A serine on a loop of the target is the most distinctive residue of this site: the starting binder hydrogen-bonds to it and packs against it from both a loop and a strand. Nearby lies a nonpolar patch of leucine, alanine and valine, bordered by arginines. The target is an mRNA interferase of the RelE/StbE family from Actinomycetes, or possibly one domain of it, and the binder is a 94-residue minibinder. All structures and binding effects described here are computed, and none has been measured.

Target sequence: MKYSFRFTSAAQRQLRSIERATAMRILAALTELGDDPYREDADVKKLSGPSGLYRLRVGNYRVAYQVLDGELLILVVRVGNRREVHRRISSAGAAGPPVR

Starting binder sequence: SDLEELLEVLKELAKAKEPALKAALLNLIISKGKDKPDEDGELEITFQKGENYLFIWVDKDGNVSASAQDGKNPPKTEYDVENAVKLIEEFAAL

A model of the two together, with the target as the first chain:
Amino acid sequence: MKYSFRFTSAAQRQLRSIERATAMRILAALTELGDDPYREDADVKKLSGPSGLYRLRVGNYRVAYQVLDGELLILVVRVGNRREVHRRISSAGAAGPPVR
Amino acid sequence: SDLEELLEVLKELAKAKEPALKAALLNLIISKGKDKPDEDGELEITFQKGENYLFIWVDKDGNVSASAQDGKNPPKTEYDVENAVKLIEEFAAL
């Protein structure tokens, strides 16, 4: 079955803040999940909690998403760069908040 | 609740000074969260209440960060354990 995908407003903003070529790599990986969201060759982990979120790893980026089988939908909740979280950012400065 | 139990452990982790106590508290978090650390020893724990999402990260050294999203505003993120605990408390009260 082929799944469509949607982004929350937070995930859209996070994706727009990413360098364009890298954002395209993330979108390509998500498109592959849409063809088979339970594929074993993807770098995917099921996250803890009742939400049933999954995390896809693309390079240094982590993509958190839900799979809504009844709607054939992948809802992307968060797109974050793991390495940016290790920096101390004390305020909403010029660089903006880190994406994790 | 699982979130309230985790929050109590995180509060103790925020107070912990000794490495051995931190390690014990981290193992307790792993047990309660039923999470497996990644290859770098980092835990990622998530909760959801409707359109609100909470992400909690705990590294191998006991550093805690958290991010809360409500689906319409920019995420609120805290990078130290004391502020992360406060953010988690706010989410639990939703």
């Amino acid at each position: 079955m082929k799944y469509s995908f949607r982004f929350t407003s937070a995930a859209q903003r996070q994706l727009r803040s990413i360098e364009r070529a890298t954002a395209m790599r993330i979108l390509a990986a998500l498109t592959e999940l849409g063809d088979d969201p339970y594929r074993e060759d993807a770098d995917v982990k099921k996250l803890s909690g009742p939400s049933g979120l999954y995390r896809l790893r693309v390079g240094n980026y982590r993509v958190a998403y839900q799979v809504l089988d009844g709607e054939l939908l992948i809802l992307v909740v968060r797109v974050g760069n793991r390495r940016e979280v290790h920096r101390r950012i004390s305020s909403a400065g010029a660089a903006g908040p880190p994406v994790r | 609740s699982d979130l309230e139990e985790l929050l109590e452990v995180l509060k103790e982790l925020a107070k912990a000074k000794e490495p051995a106590l931190k390690a014990a508290l981290l193992n307790l978090i792993i047990s309660k969260g039923k999470d497996k650390p990644d290859e770098d020893g980092e835990l990622e724990i998530t909760f959801q209440k409707g359109e609100n999402y909470l992400f909690i990260w705990v590294d191998k050294d006991g550093n805690v960060s958290a991010s809360a999203q409500d689906g319409k505003n920019p995420p609120k993120t805290e990078y130290d354990v004391e502020n992360a605990v406060k953010l988690i408390e706010e989410f639990a009260a939703l």

The serine is target Ser48. Each trial makes one or more substitutions in the current lead, the best design so far, and is compared with it.

## Trial 1: Glu42

The first substitution is arginine in place of Glu42, a binder loop residue that forms a salt bridge with target Arg82. It is predicted to make the binder bind the target far worse. The variant cannot be placed reliably on the target, so its contacts are unknown. A likely cause is charge reversal, which turns attraction to Arg82 into repulsion. The starting design remains the current lead.

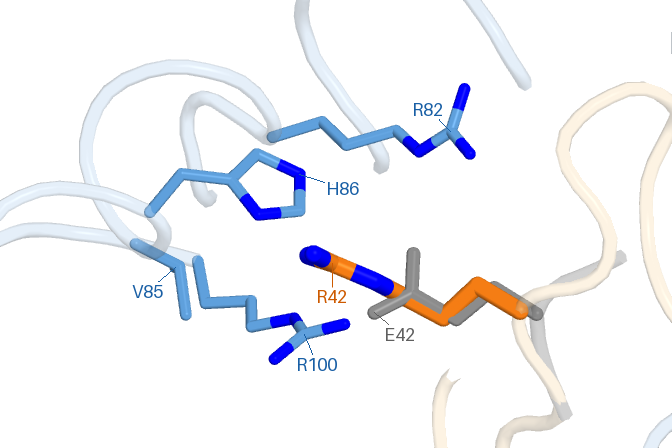
Arginine (orange) in place of binder Glu42 (gray), overlaid on the earlier design's pose, with target Arg82, Val85, His86 and Arg100 in blue. In every panel, a dashed line is a polar contact in that particular model; the text goes by what most predictions agree on, which may be fewer bonds.

## Trial 2: Asp35 and Tyr79

Two binder loop positions change together, with phenylalanine in place of Asp35 and tryptophan in place of Tyr79. The aspartate hydrogen-bonds to target Ser48 and lies against it, while the tyrosine rests on target Val85. Following these substitutions, the binder is expected to bind much more weakly, and no dependable bound arrangement emerges. Both new side chains are bulkier and may crowd the interface, but the trial cannot assign the loss to either. Neither is kept.

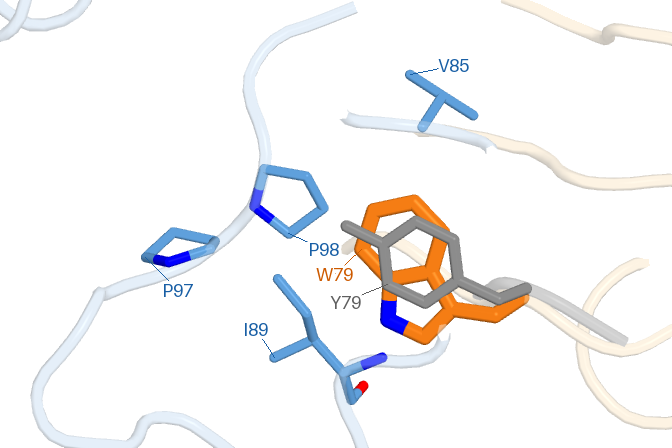
Tryptophan in place of binder Tyr79, overlaid on the earlier design's pose, with target Val85, Ile89, Pro97 and Pro98.

## Trial 3: Thr46

On the binder's first strand, alanine goes in place of Thr46, which touches target Leu47 and Leu53 and hydrogen-bonds to the backbone of target Ser48. The predicted effect on binding is positive.

Ala46 sits against Leu47, and its backbone hydrogen-bonds to the Ser48 backbone and to target Ser51. Binder Phe55 also gains contact with Leu47. A small, nonpolar side chain probably suits this leucine surface and lets the two main chains pair closely. This variant becomes the current lead.

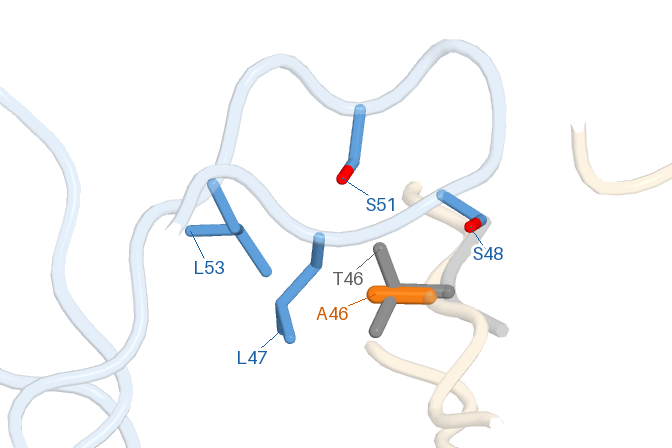
Alanine in place of binder Thr46, with target Leu47, Ser48, Ser51 and Leu53.

## Trial 4: Trp57 and Pro74

This trial combines glutamate in place of Trp57, on the binder's second strand, with lysine in place of Pro74, in a loop. The tryptophan lies against target Arg78 and Val85, and the proline grazes target Arg13. In the prediction, the pair makes the binder bind about as well as before.

Glu57 has only faint contact with target Arg78 and Arg83, as does Lys74 with Arg13. Binder Asp38 and Glu42 lose their salt bridges to target Arg62, and binder Gln48 its hydrogen bond to target Gln66. The contacts do not explain why these losses cost so little. Neither substitution is carried forward.

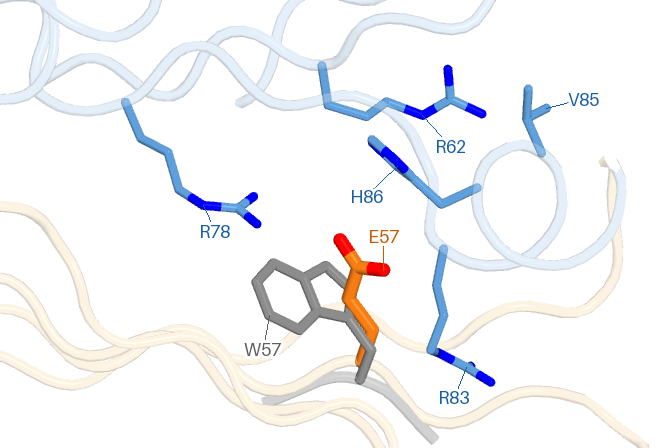
Glutamate in place of binder Trp57, with target Arg62, Arg78, Arg83 and Val85.

## Trial 5: Glu44

Next comes isoleucine in place of Glu44, on the binder's first strand. The glutamate touches target Leu47, pairs backbone to backbone with target Ser48 and forms a salt bridge with target Arg62. Following this substitution, modelled binding is far weaker, and the binder has no trustworthy placement. Isoleucine cannot form the salt bridge, and its branching next to the main chain may disturb the backbone pairing. The current lead keeps Glu44.

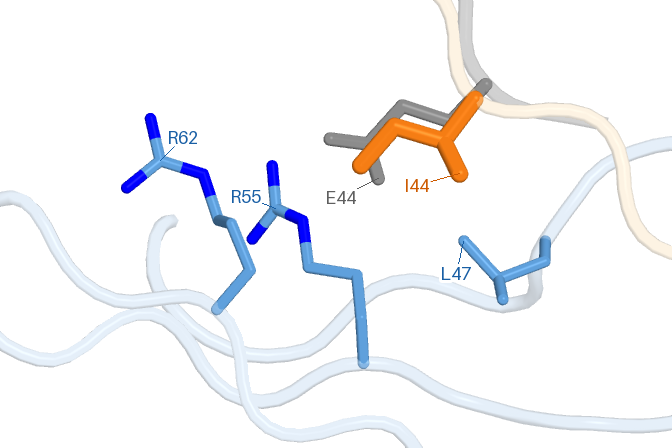
Isoleucine in place of binder Glu44, with target Leu47, Arg55 and Arg62.

## Trial 6: Tyr79

Here methionine goes in place of binder Tyr79, which in the current lead only brushes target Glu84, Val85 and His86. The computed effect on binding is negative. Met79 settles against Val85, but binder Tyr53 loses its packing with target Gln66, and binder Asn73 its backbone hydrogen bond to target Arg13. The rigid tyrosine ring may help position the binder in a way that flexible methionine does not. Tyr79 stays.

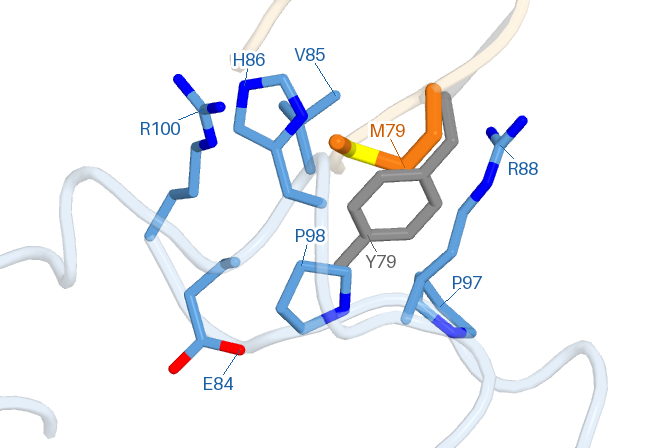
Methionine in place of binder Tyr79, with target Glu84, Val85, His86 and Pro98.

## Trial 7: Asn63

The substitution is tyrosine in place of Asn63, a residue on the binder's third strand with no consistent target contact. It is predicted to make the binder bind essentially no differently. Tyr63 finds no lasting partner either, which probably accounts for the result. Elsewhere, binder Asp38, Glu42 and Glu44 lose salt bridges to target Arg62, while Glu42 gains one to target Arg100. The current lead is unchanged.

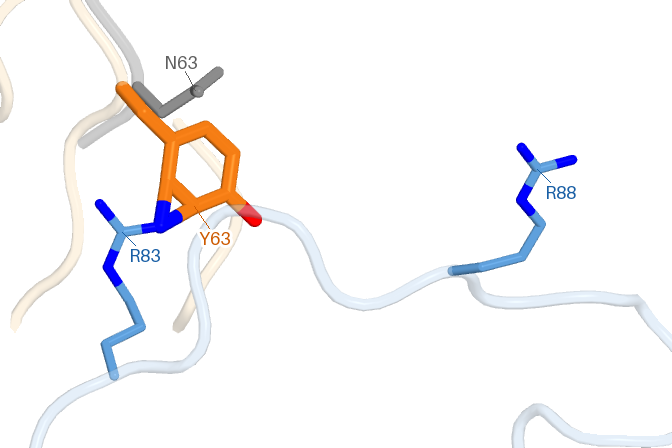
Tyrosine in place of binder Asn63, with target Arg83 and Arg88.

## Trial 8: Gly71

In a binder loop, aspartate goes in place of Gly71, which just reaches target Ser9. Following this substitution, the binder is predicted to bind more strongly.

Asp71 lies against Ser9 and hydrogen-bonds to the backbone of target Ser9 and Ala10, while its own backbone bonds to target Arg13. These residues begin a helix, where exposed backbone NH groups favor a negative hydrogen-bond acceptor, so the aspartate plausibly caps it. The binder also shifts on the target: its Gln69 gains hydrogen bonds to target Gln14 and Arg78, its Glu42 loses the salt bridge to target Arg62, and its Gln48 and Tyr53 lose hydrogen bonds to target Gln66. Asp71 joins Ala46 in the current lead.

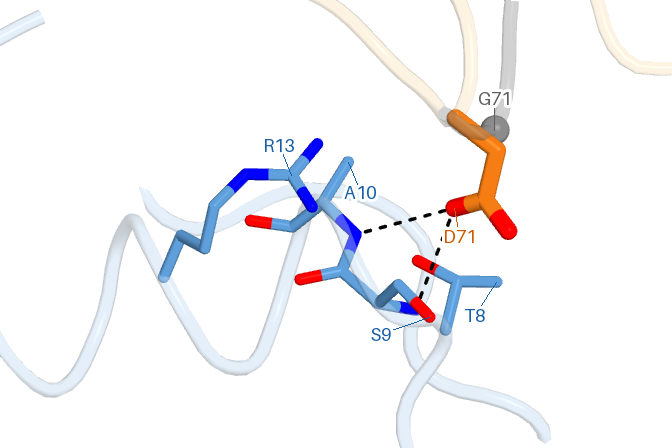
Aspartate in place of binder Gly71, with target Thr8, Ser9, Ala10 and Arg13.

## Trial 9: Trp57

This trial puts phenylalanine in place of binder Trp57, which now only skims target Arg78 and Arg100. The expected effect on binding is negative.

Phe57 rests on target Arg78 and Val85, and binder Tyr53, Ser65 and Asn73 gain hydrogen bonds to the target. However, binder Glu44 loses a salt bridge to target Arg55, and binder Gln69 loses its bond to target Gln14 and its packing with Arg78. Seating the smaller ring may come at the expense of more valuable contacts, though the balance is not obvious. Trp57 is retained.

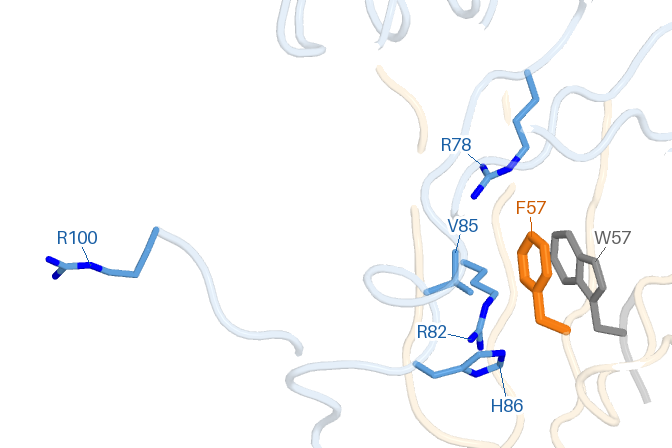
Phenylalanine in place of binder Trp57, with target Arg78, Val85 and Arg100.

## Trial 10: Asp35 and Asp38

A binder loop receives alanine in place of Asp35 and asparagine in place of Asp38. Asp35 touches and hydrogen-bonds to target Ser48, while Asp38 has marginal contact with target Lys45, Arg55 and Arg62. Together the substitutions are predicted to make the binder bind better.

Ala35 only grazes Ser48, and Asn38 lightly meets target Arg55 and Arg57. The backbone of binder Lys36 switches its hydrogen bond from Lys45 to Ser48, and binder Trp57 gains packing with target Val85. Removing charges from this acidic loop may ease its internal repulsion, but neither substitution can be credited alone. Both enter the current lead.

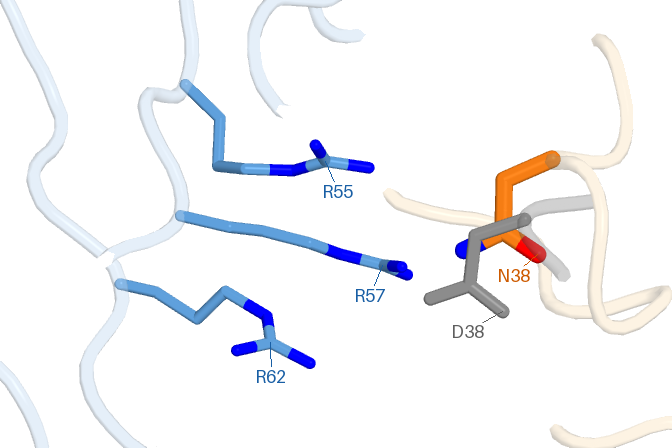
Asparagine in place of binder Asp38, with target Arg55, Arg57 and Arg62.

## Trial 11: Asp2

In the binder's first helix, glutamine goes in place of Asp2, which has no regular contact with the target. Following this substitution, the binder is expected to bind about as strongly as before. Gln2 brushes target Gly49 and Pro50, probably too lightly to matter, and is not kept.

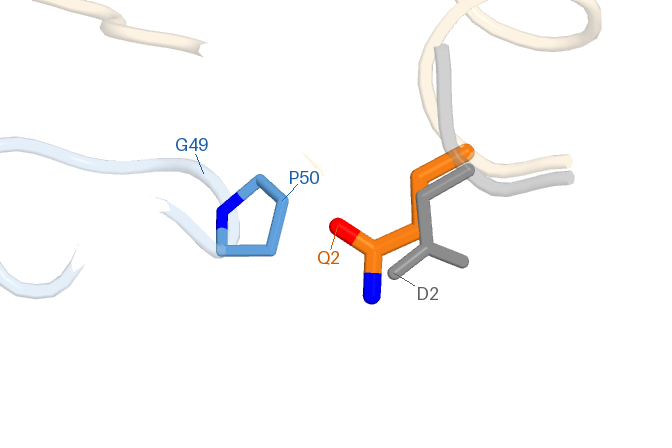
Glutamine in place of binder Asp2, with target Gly49 and Pro50.

## Trial 12: Ala46

Now serine goes in place of binder Ala46, which contacts target Leu47 and bonds through its backbone to target Ser48 and Ser51. The predicted effect on binding is strongly negative, and no reliable complex results.

Size alone cannot explain this, since the larger threonine is tolerated in the starting design. A hydroxyl may be costly to bury beside the target's leucines, with threonine partly compensating through a methyl group that serine lacks. Ala46 stays.

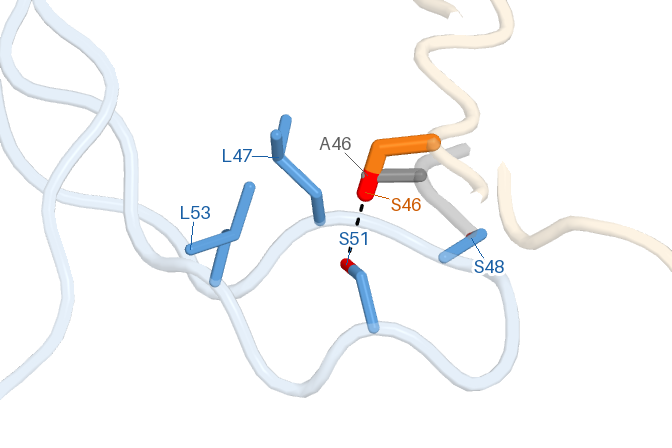
Serine in place of binder Ala46, with target Leu47, Ser48, Ser51 and Leu53.

## Trial 13: Thr77

On the binder's fourth strand, aspartate goes in place of Thr77, which has slight contact with target Arg78. This makes the binder bind better in the prediction. Asp77 touches Arg78 just as lightly, while packing is lost between binder Trp57 and target Val85, and between binder Tyr79 and target Glu84. The contacts do not explain the gain, although longer-range attraction to the arginine is possible. Asp77 becomes part of the current lead.

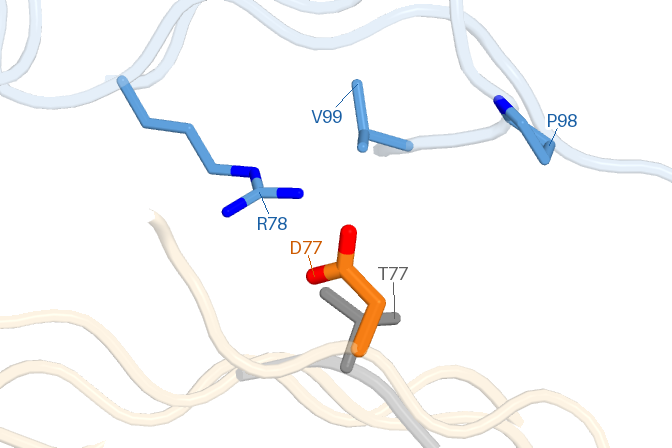
Aspartate in place of binder Thr77, with target Arg78, Pro98 and Val99.

## Trial 14: Asp2 and Asp61

The binder takes glutamine in place of Asp2 along with asparagine in place of Asp61, a loop residue. Neither aspartate holds a contact with the target. Following these substitutions, computed binding is about as strong as before. Gln2 leans on target Pro50 and Asn61 has no stable partner, suggesting that both positions are peripheral. Neither substitution is adopted.

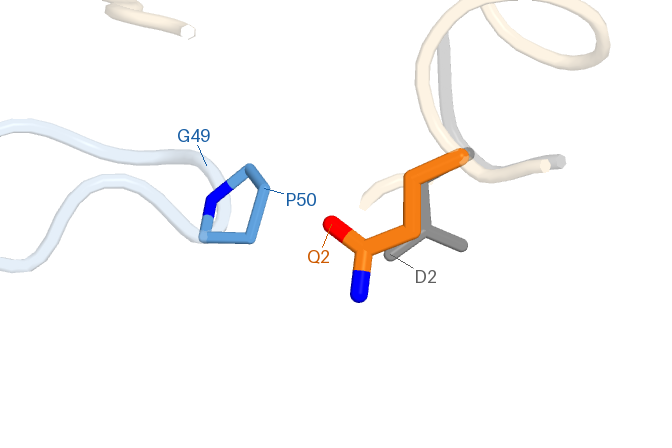
Glutamine in place of binder Asp2, shown with target Gly49 and Pro50.

## Trial 15: Asp2

Glutamine in place of Asp2 is now tried alone on the current lead, where the aspartate still has no persistent target contact. The modelled effect on binding is about neutral. Gln2 again rests on target Pro50, so this contact appears to add little, and Asn61 is unlikely to be masking a benefit in the previous trial. Asp2 remains.

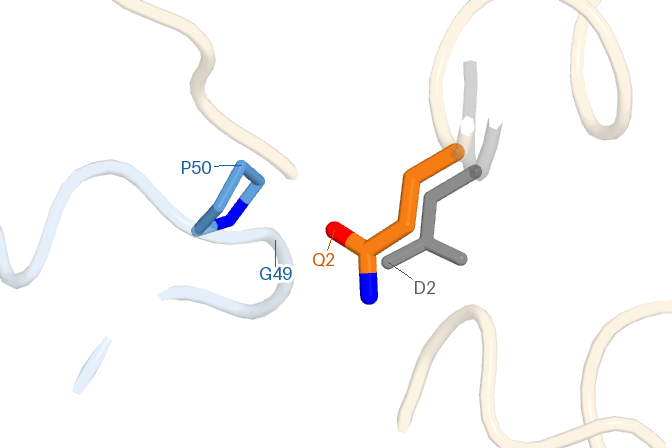
Target Gly49 and Pro50, with glutamine in place of binder Asp2.

## Trial 16: Tyr53

On the binder's second strand, leucine goes in place of Tyr53, which covers target Leu53 and Val77. The substitution is predicted to make little difference to binding. The new leucine keeps only the Val77 contact. Binder Glu42 also loses its salt bridge to target Arg82, and binder Asp71 its packing with target Ser9. A smaller nonpolar side chain seems sufficient here, but the current lead retains tyrosine.

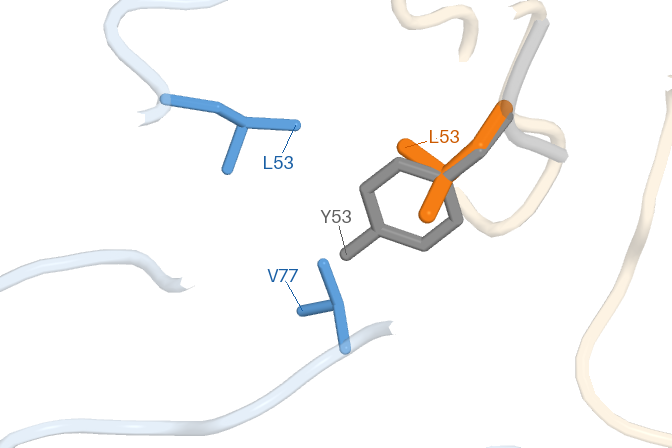
Leucine in place of binder Tyr53, with target Leu53 and Val77.

## What this target wants from a binder

The best design is that of trial 13, which carries Ala35, Asn38, Ala46, Asp71 and Asp77. It is predicted to bind far better than the start, and its interface is modelled with confidence.

Final binder sequence: SDLEELLEVLKELAKAKEPALKAALLNLIISKGKAKPNEDGELEIAFQKGENYLFIWVDKDGNVSASAQDDKNPPKDEYDVENAVKLIEEFAAL

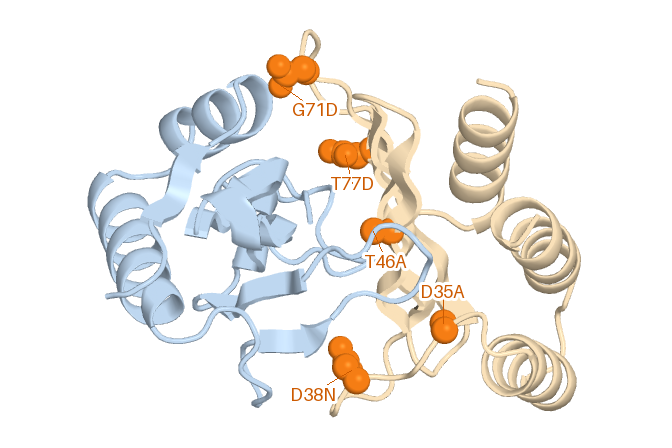
The whole final complex, with the target pale blue, the binder pale orange and the side chains that differ from the start as orange spheres.

The predictions favor a binder strand that pairs with the backbone of target Ser48 through positions 44 and 46, with small, nonpolar alanine at 46. Beside it, binder Phe55 and Tyr53 cover target Leu47, Leu53, Ala64 and Val77, and leucine serves about equally at binder position 53.

Around this core, they favor well-placed acidic side chains: binder Glu42 for target Arg82 and Arg100, binder Glu44 for target Arg55, binder Asp77 near target Arg78, and binder Asp71 at the start of the target helix. Binder Ser67 and Gln69 add hydrogen bonds to Arg78, though neither is varied here. Placement seems to matter more than total charge, since neutralizing binder positions 35 and 38 together improves predicted binding.

The predictions weigh most heavily against arginine at binder position 42, isoleucine at 44, serine at 46 and the combination of phenylalanine at 35 with tryptophan at 79. They also disfavor phenylalanine at 57 and methionine at 79, even though each makes closer local contact than the residue it replaces.